The target is the Asl1-like glycosyl hydrolase catalytic domain-containing protein from the Pseudomonas syringae group.

Target sequence: MARCLLHSVPGHEPGRDPRIDYLAFHWYDYGLSGMLDRLSKYGKPFWVTEFANWHALDDGMQIDSVEKQKQQMADMVATLEQRADVFRYAWFTGRMNPDPHFSSLLNNEGQLTELGQYYLSLPHSE

Starting minibinder sequence: RAFRTGDVLRNALGRRFVVYYDPDASLDDENLVYTIERGKMAAPVSERALLSRDPNGRLLLERIPV

All structures and effects on binding are computational predictions, not measurements.

## Variant 1: L32D

The binder loop mutation L32D is predicted to improve binding over the starting design. Leu32 has no stable partner, whereas Asp32 forms a salt bridge with target Arg95. Binder Asp29 also pairs with that arginine, and binder Ile36 settles against target Leu120. Charge complementarity may help, but its share cannot be separated from the new packing. This variant becomes the template, the design on which further mutations are made.

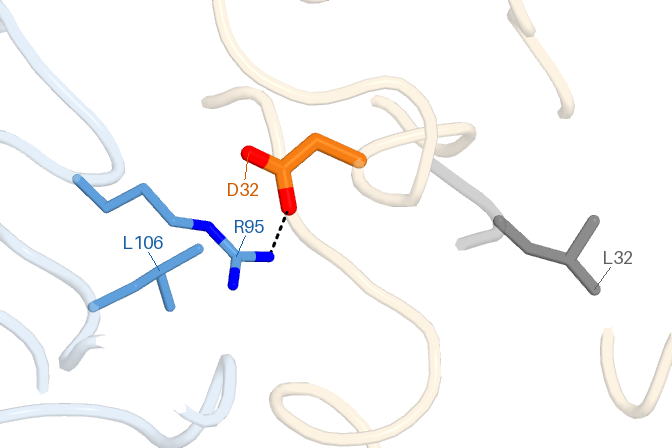
L32D near target Arg95 and Leu106, with the old binder overlaid on the new pose (old side chain gray, new orange, target residues blue). These views use one predicted model apiece and draw its polar contacts as dashes; some don't hold up in repeat predictions, and the text doesn't count them.

## Variant 2: N31D

With N31D, predicted binding is unchanged, and the template is kept. Binder Asn31 grazes target Arg95, while Asp31 makes no lasting contact. The neighboring Asp32 loses its salt bridge at no evident cost, suggesting that this particular pairing is dispensable.

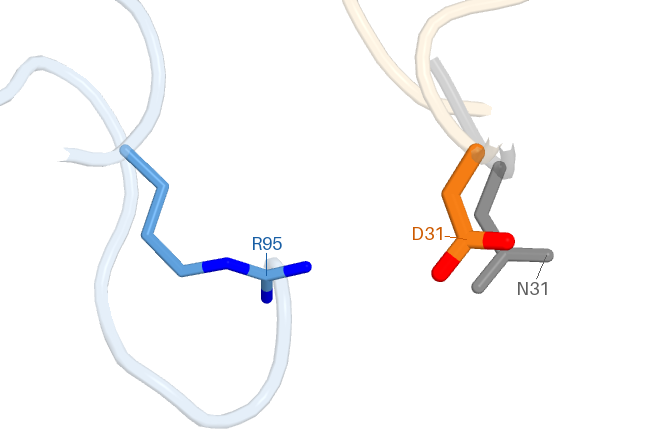
N31D beside target Arg95.

## Variant 3: K40Y

K40Y has little effect on computed binding and is not adopted. From a binder loop, Lys40 hydrogen-bonds to the backbone of target Leu80, Arg83, Val86 and Tyr89 and lies against Phe87. Tyr40 only skims target Glu81 and Tyr89. The binder shifts, and new contacts, including a salt bridge from its Arg15 to target Glu81, may offset the losses.

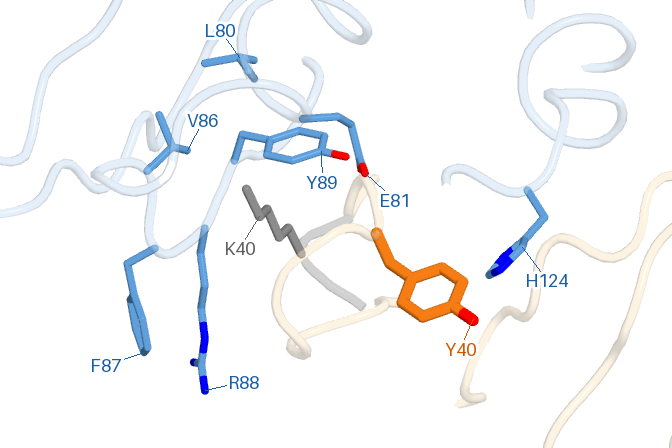
K40Y among target Leu80, Glu81, Val86, Phe87 and Tyr89.

## Variant 4: S46D and R48A

Together, S46D and R48A are predicted to diminish binding, so the template stands. Ser46, in the binder's fourth strand, hydrogen-bonds to the backbone of target Gly110, and Arg48, in its helix, to that of target Glu109. Both bonds disappear. Asp46 instead pairs with target Arg95 in a shifted pose that also loses contacts along target Leu120 to Ser121 and Leu122. The new salt bridge apparently fails to compensate, though neither mutation can be blamed alone.

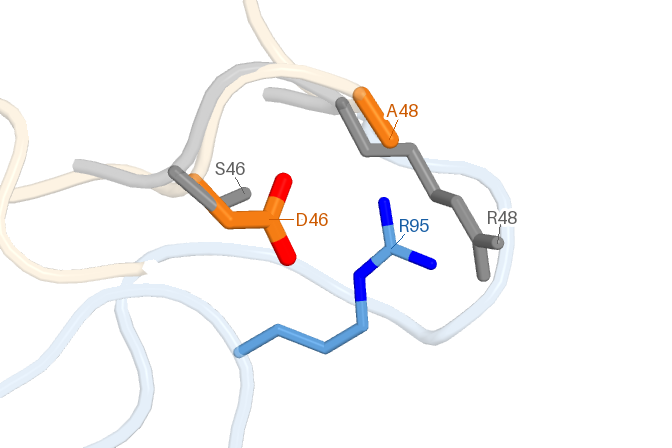
S46D and R48A near target Arg95, with the old binder overlaid on the new pose.

## Variant 5: F17R

Computed binding goes down sharply with F17R, which is discarded. Phe17, in the binder's second strand, rests against target Leu120. Arg17 replaces this packing with a hydrogen bond to the leucine's backbone, and nearby binder Leu13 and Arg15 lose contacts. A flexible, charged side chain is probably a poor cover for this hydrophobic spot.

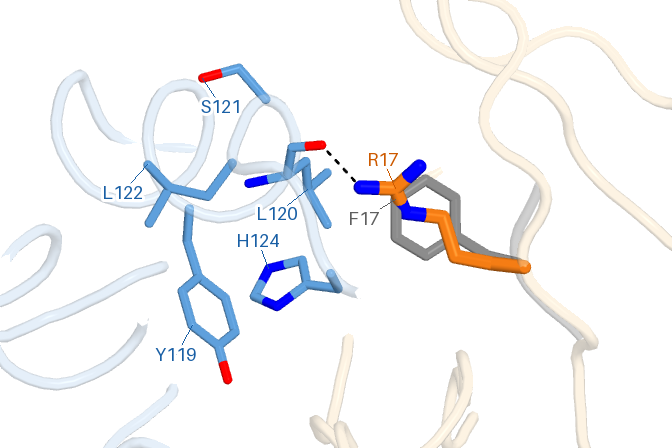
F17R beside target Tyr119, Leu120 and Ser121.

## Variant 6: K40R and P44I

The combination of K40R and P44I is predicted to stabilize the complex and becomes the template. Like lysine, binder Arg40 donates hydrogen bonds to the target backbone, and it adds a salt bridge with target Glu81. In the binder's fourth strand, Pro44 only brushes target Leu106, and Ile44 only target Gly94, although isoleucine generally suits a strand better. Binder Ala49 gains packing against target Leu112, while binder Asp32 loses its salt bridge. The two mutations' contributions are not separated.

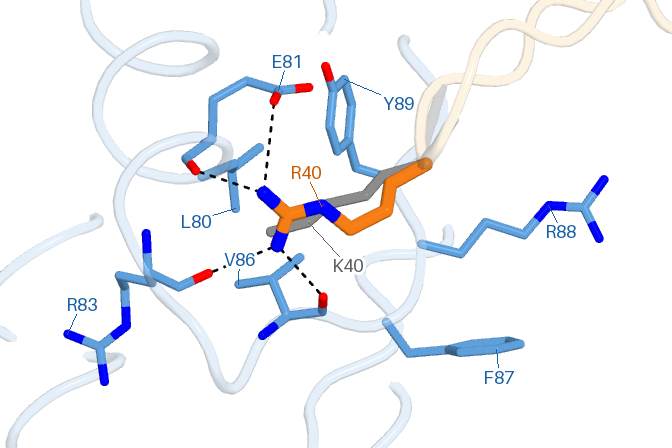
K40R among target Glu81, Arg83, Val86, Phe87 and Tyr89.

## Variant 7: E30A and R48L

E30A with R48L is predicted to impair binding severely, and neither is retained. In the template, binder Glu30 forms a salt bridge with target Arg95, and binder Arg48 hydrogen-bonds to the backbone of target Glu109. The nonpolar replacements can supply neither side-chain interaction, which may explain the decline. The variant cannot be placed reliably on the target, so its contacts are unknown.

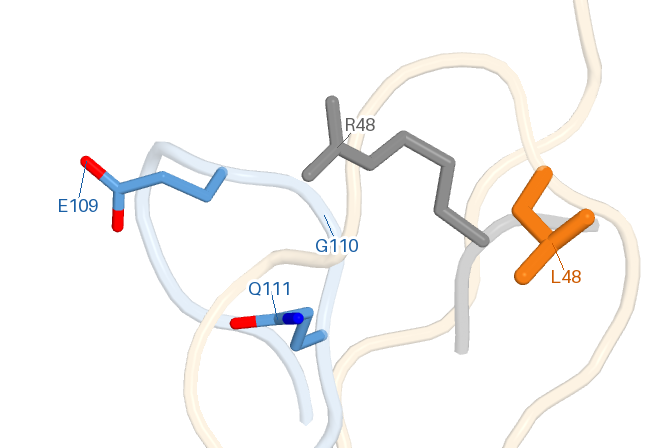
R48L overlaid on the template's pose, near target Glu109, Gly110 and Gln111.

## Variant 8: R40Q and A49Y

Predicted binding is greatly reduced by R40Q plus A49Y, leaving the template in place. No dependable binding arrangement emerges. Glutamine removes the charge that binder Arg40 presents to target Glu81. Ala49, in the binder helix, sits against target Leu112 and shares a main-chain hydrogen bond with target Gly110. So close an approach may leave no room for tyrosine, but this pair does not isolate the cause.

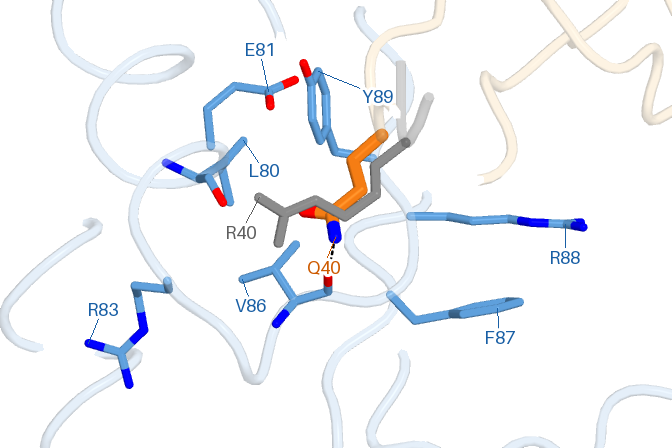
R40Q among target Glu81, Arg83, Val86 and Tyr89.

## Variant 9: I44V

I44V leaves predicted binding essentially unchanged and is not carried forward. Binder Ile44 has only a glancing contact with target Gly94, and Val44 has no persistent one. Both are β-branched residues that favor strands, which may make them interchangeable here.

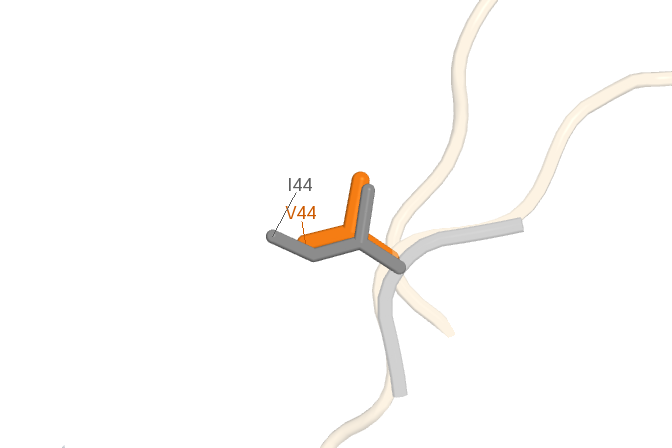
I44V in the binder, with no target residue near enough to show.

## Variant 10: R40H

Computed binding holds steady with R40H, and the template keeps its arginine. Binder His40 lacks the salt bridge to target Glu81 but preserves packing against target Phe87 and Tyr89 and the main-chain bond to Tyr89. Binder Ala42 and Ser52 gain contacts with target Arg88 and Gln111, respectively. The salt bridge thus appears replaceable.

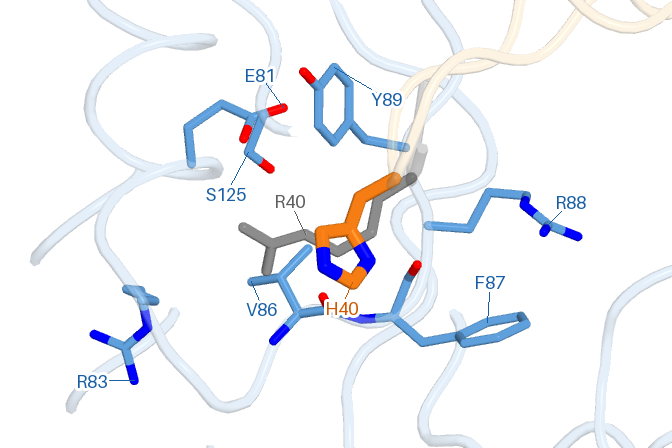
R40H among target Glu81, Val86, Phe87 and Tyr89.

## Variant 11: R40N and S46L

When R40N and S46L are combined, predicted binding is about the same, so the template stays. Binder Asn40 loses the salt bridge but still engages target Val86, Phe87 and Tyr89. Binder Leu46 trades serine's hydrogen bond to target Gly110 for hydrophobic contact with target Leu106. Both mutations seem tolerated, although opposing effects could cancel.

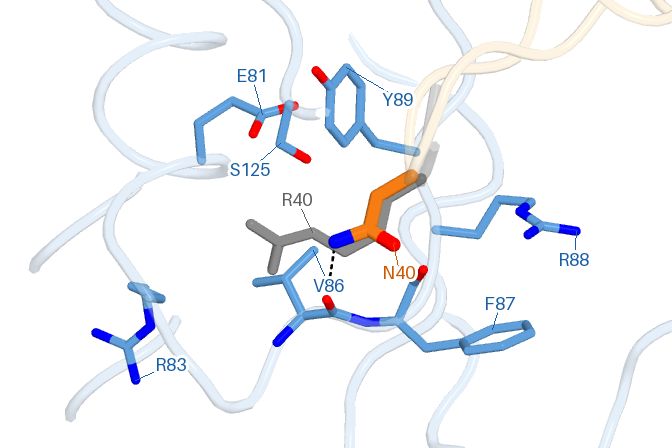
R40N among target Val86, Phe87, Arg88 and Tyr89.

## Variant 12: D28H

D28H is predicted neither to improve nor to impair binding appreciably and is set aside. Binder Asp28 lies at the edge of contact with target Arg95, and His28 finds no regular partner. There seems to be little interaction to lose.

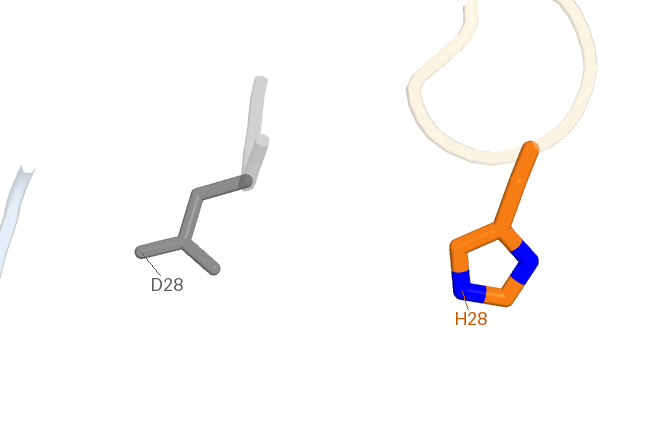
D28H with the old binder overlaid on the new pose and no target residue near enough to show.

## Variant 13: R38A and R40F

R38A and R40F together leave computed binding about level, and neither enters the template. In the binder's third strand, Ala38 still touches target His124 but gives up arginine's hydrogen bond to that residue and its salt bridge with target Glu126. Binder Phe40 loses the polar side-chain contacts yet stays against target Phe87 and Tyr89, with its main-chain bond intact. New packing, including binder Met41 against target Leu120, may make up the difference.

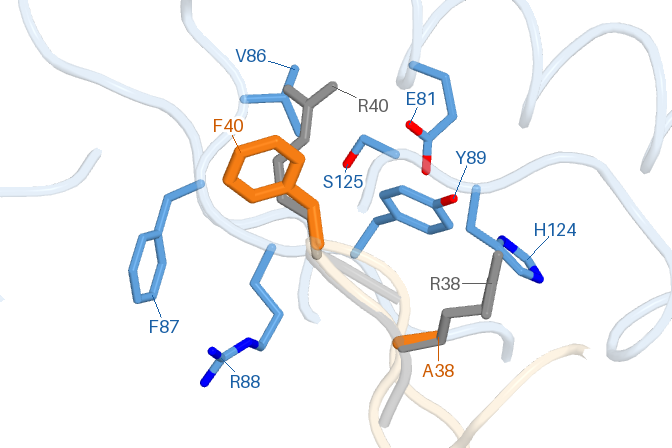
R38A and R40F near target Phe87, Tyr89, His124 and Ser125.

## Variant 14: A49I

A49I is predicted to destabilize the complex strongly and is rejected. The binder has no reliable placement from which to read new contacts. This single mutation implicates position 49 directly: as with tyrosine, added bulk plausibly keeps the binder helix from approaching target Gly110 and Leu112.

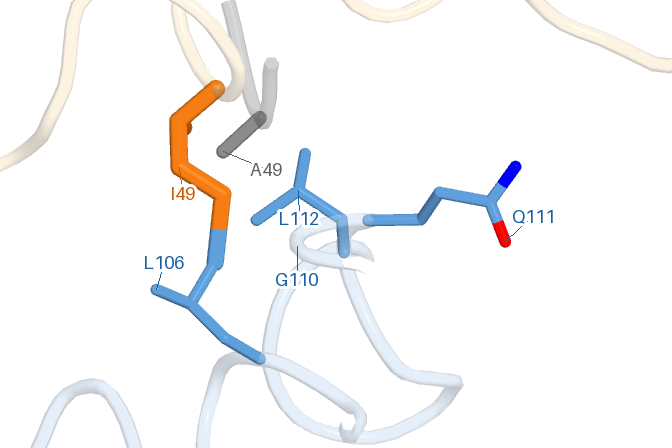
A49I near target Leu106, Gly110, Gln111 and Leu112.

## Variant 15: S52V

With S52V, computed binding goes down steeply, and the template is retained. Ser52, in a binder loop, hydrogen-bonds to the backbone of target Leu112, whereas Val52 scarcely reaches that residue. Loss of the hydroxyl is the likely cause, since a valine side chain cannot satisfy a polar backbone group.

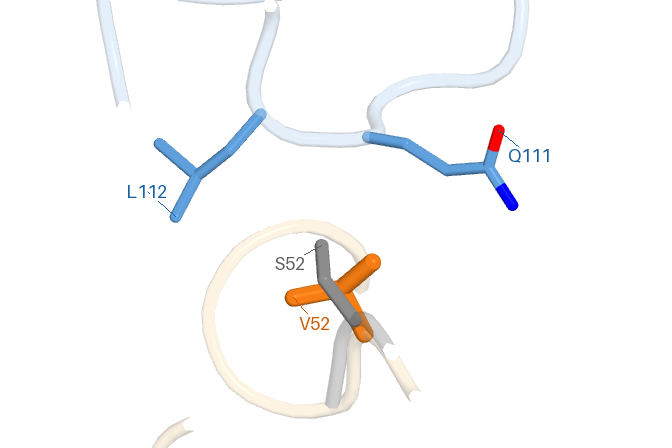
S52V beside target Gln111 and Leu112.

## Variant 16: D28E

D28E is predicted to boost binding and joins the template. Where binder Asp28 only grazes target Arg95, Glu28 hydrogen-bonds to it through the binder's main chain. Because the charge is the same, the benefit may come from how the loop sits against the arginine.

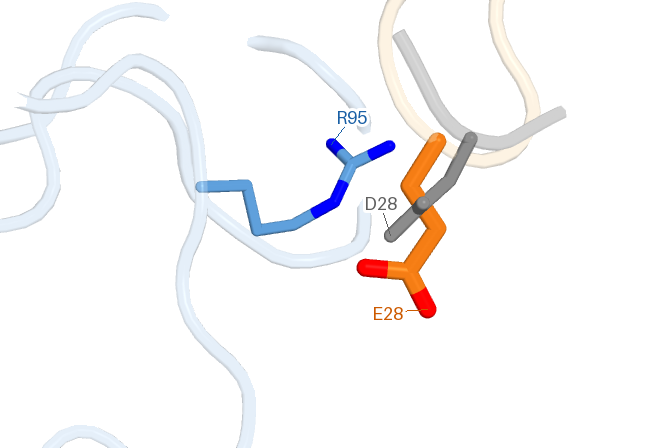
D28E beside target Arg95.

## Variant 17: M41D

M41D is predicted to diminish binding greatly and is not kept. Met41, in the binder's fourth strand, nestles among target Tyr89, Tyr119 and His124. Asp41 still meets both tyrosines and hydrogen-bonds to Tyr119, but it loses His124, and binder Ile36 and Arg38 also lose contacts. Placing a carboxylate among these rings probably costs more in desolvation and packing than the hydrogen bond returns.

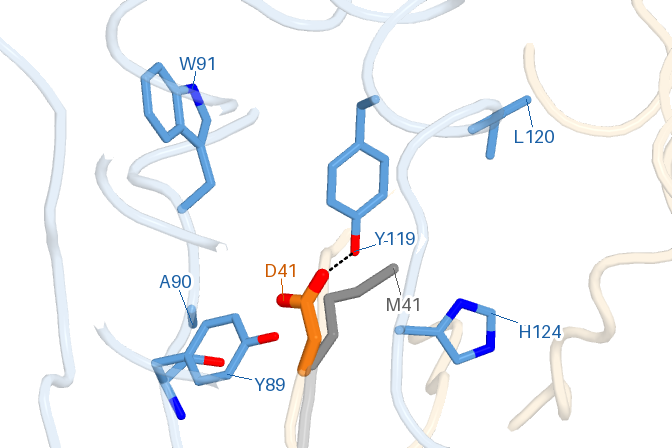
M41D among target Tyr89, Trp91, Tyr119 and His124.

## Final design

The best design is variant 16, which carries D28E, L32D, K40R and P44I. Its predicted binding is greatly improved over the start, and its interface is modelled with confidence.

Final sequence: RAFRTGDVLRNALGRRFVVYYDPDASLEDENDVYTIERGRMAAIVSERALLSRDPNGRLLLERIPV

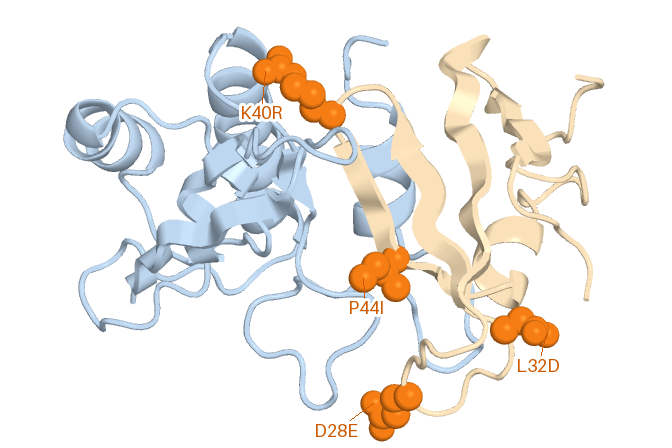
The final complex, with the target pale blue, the binder pale orange and side chains that differ from the start as orange spheres.

## What the predictions favor

The predictions favor hydrophobic side chains at binder positions 17 and 41: phenylalanine against target Leu120, and methionine among target Tyr89, Tyr119 and His124. Along target Gly110 to Leu112, they favor a small residue at binder position 49 and a hydrogen-bonding serine at 52. Near target Arg95, an acidic binder loop with Glu28, Glu30 and Asp32 fares well, although no individual salt bridge is shown to be essential and a further acid at 31 adds nothing.

Binder position 40 accepts varied side chains, most of which preserve packing against target Phe87 and main-chain pairing with target Tyr89. Isoleucine and valine serve about equally at binder position 44.

The changes predicted to be most harmful in the binder are arginine at 17, aspartate at 41, bulk at 49 and valine in place of the serine at 52. Binder Arg48 is also prudent to keep, since both variants lacking it have reduced predicted binding, though each carries a second mutation.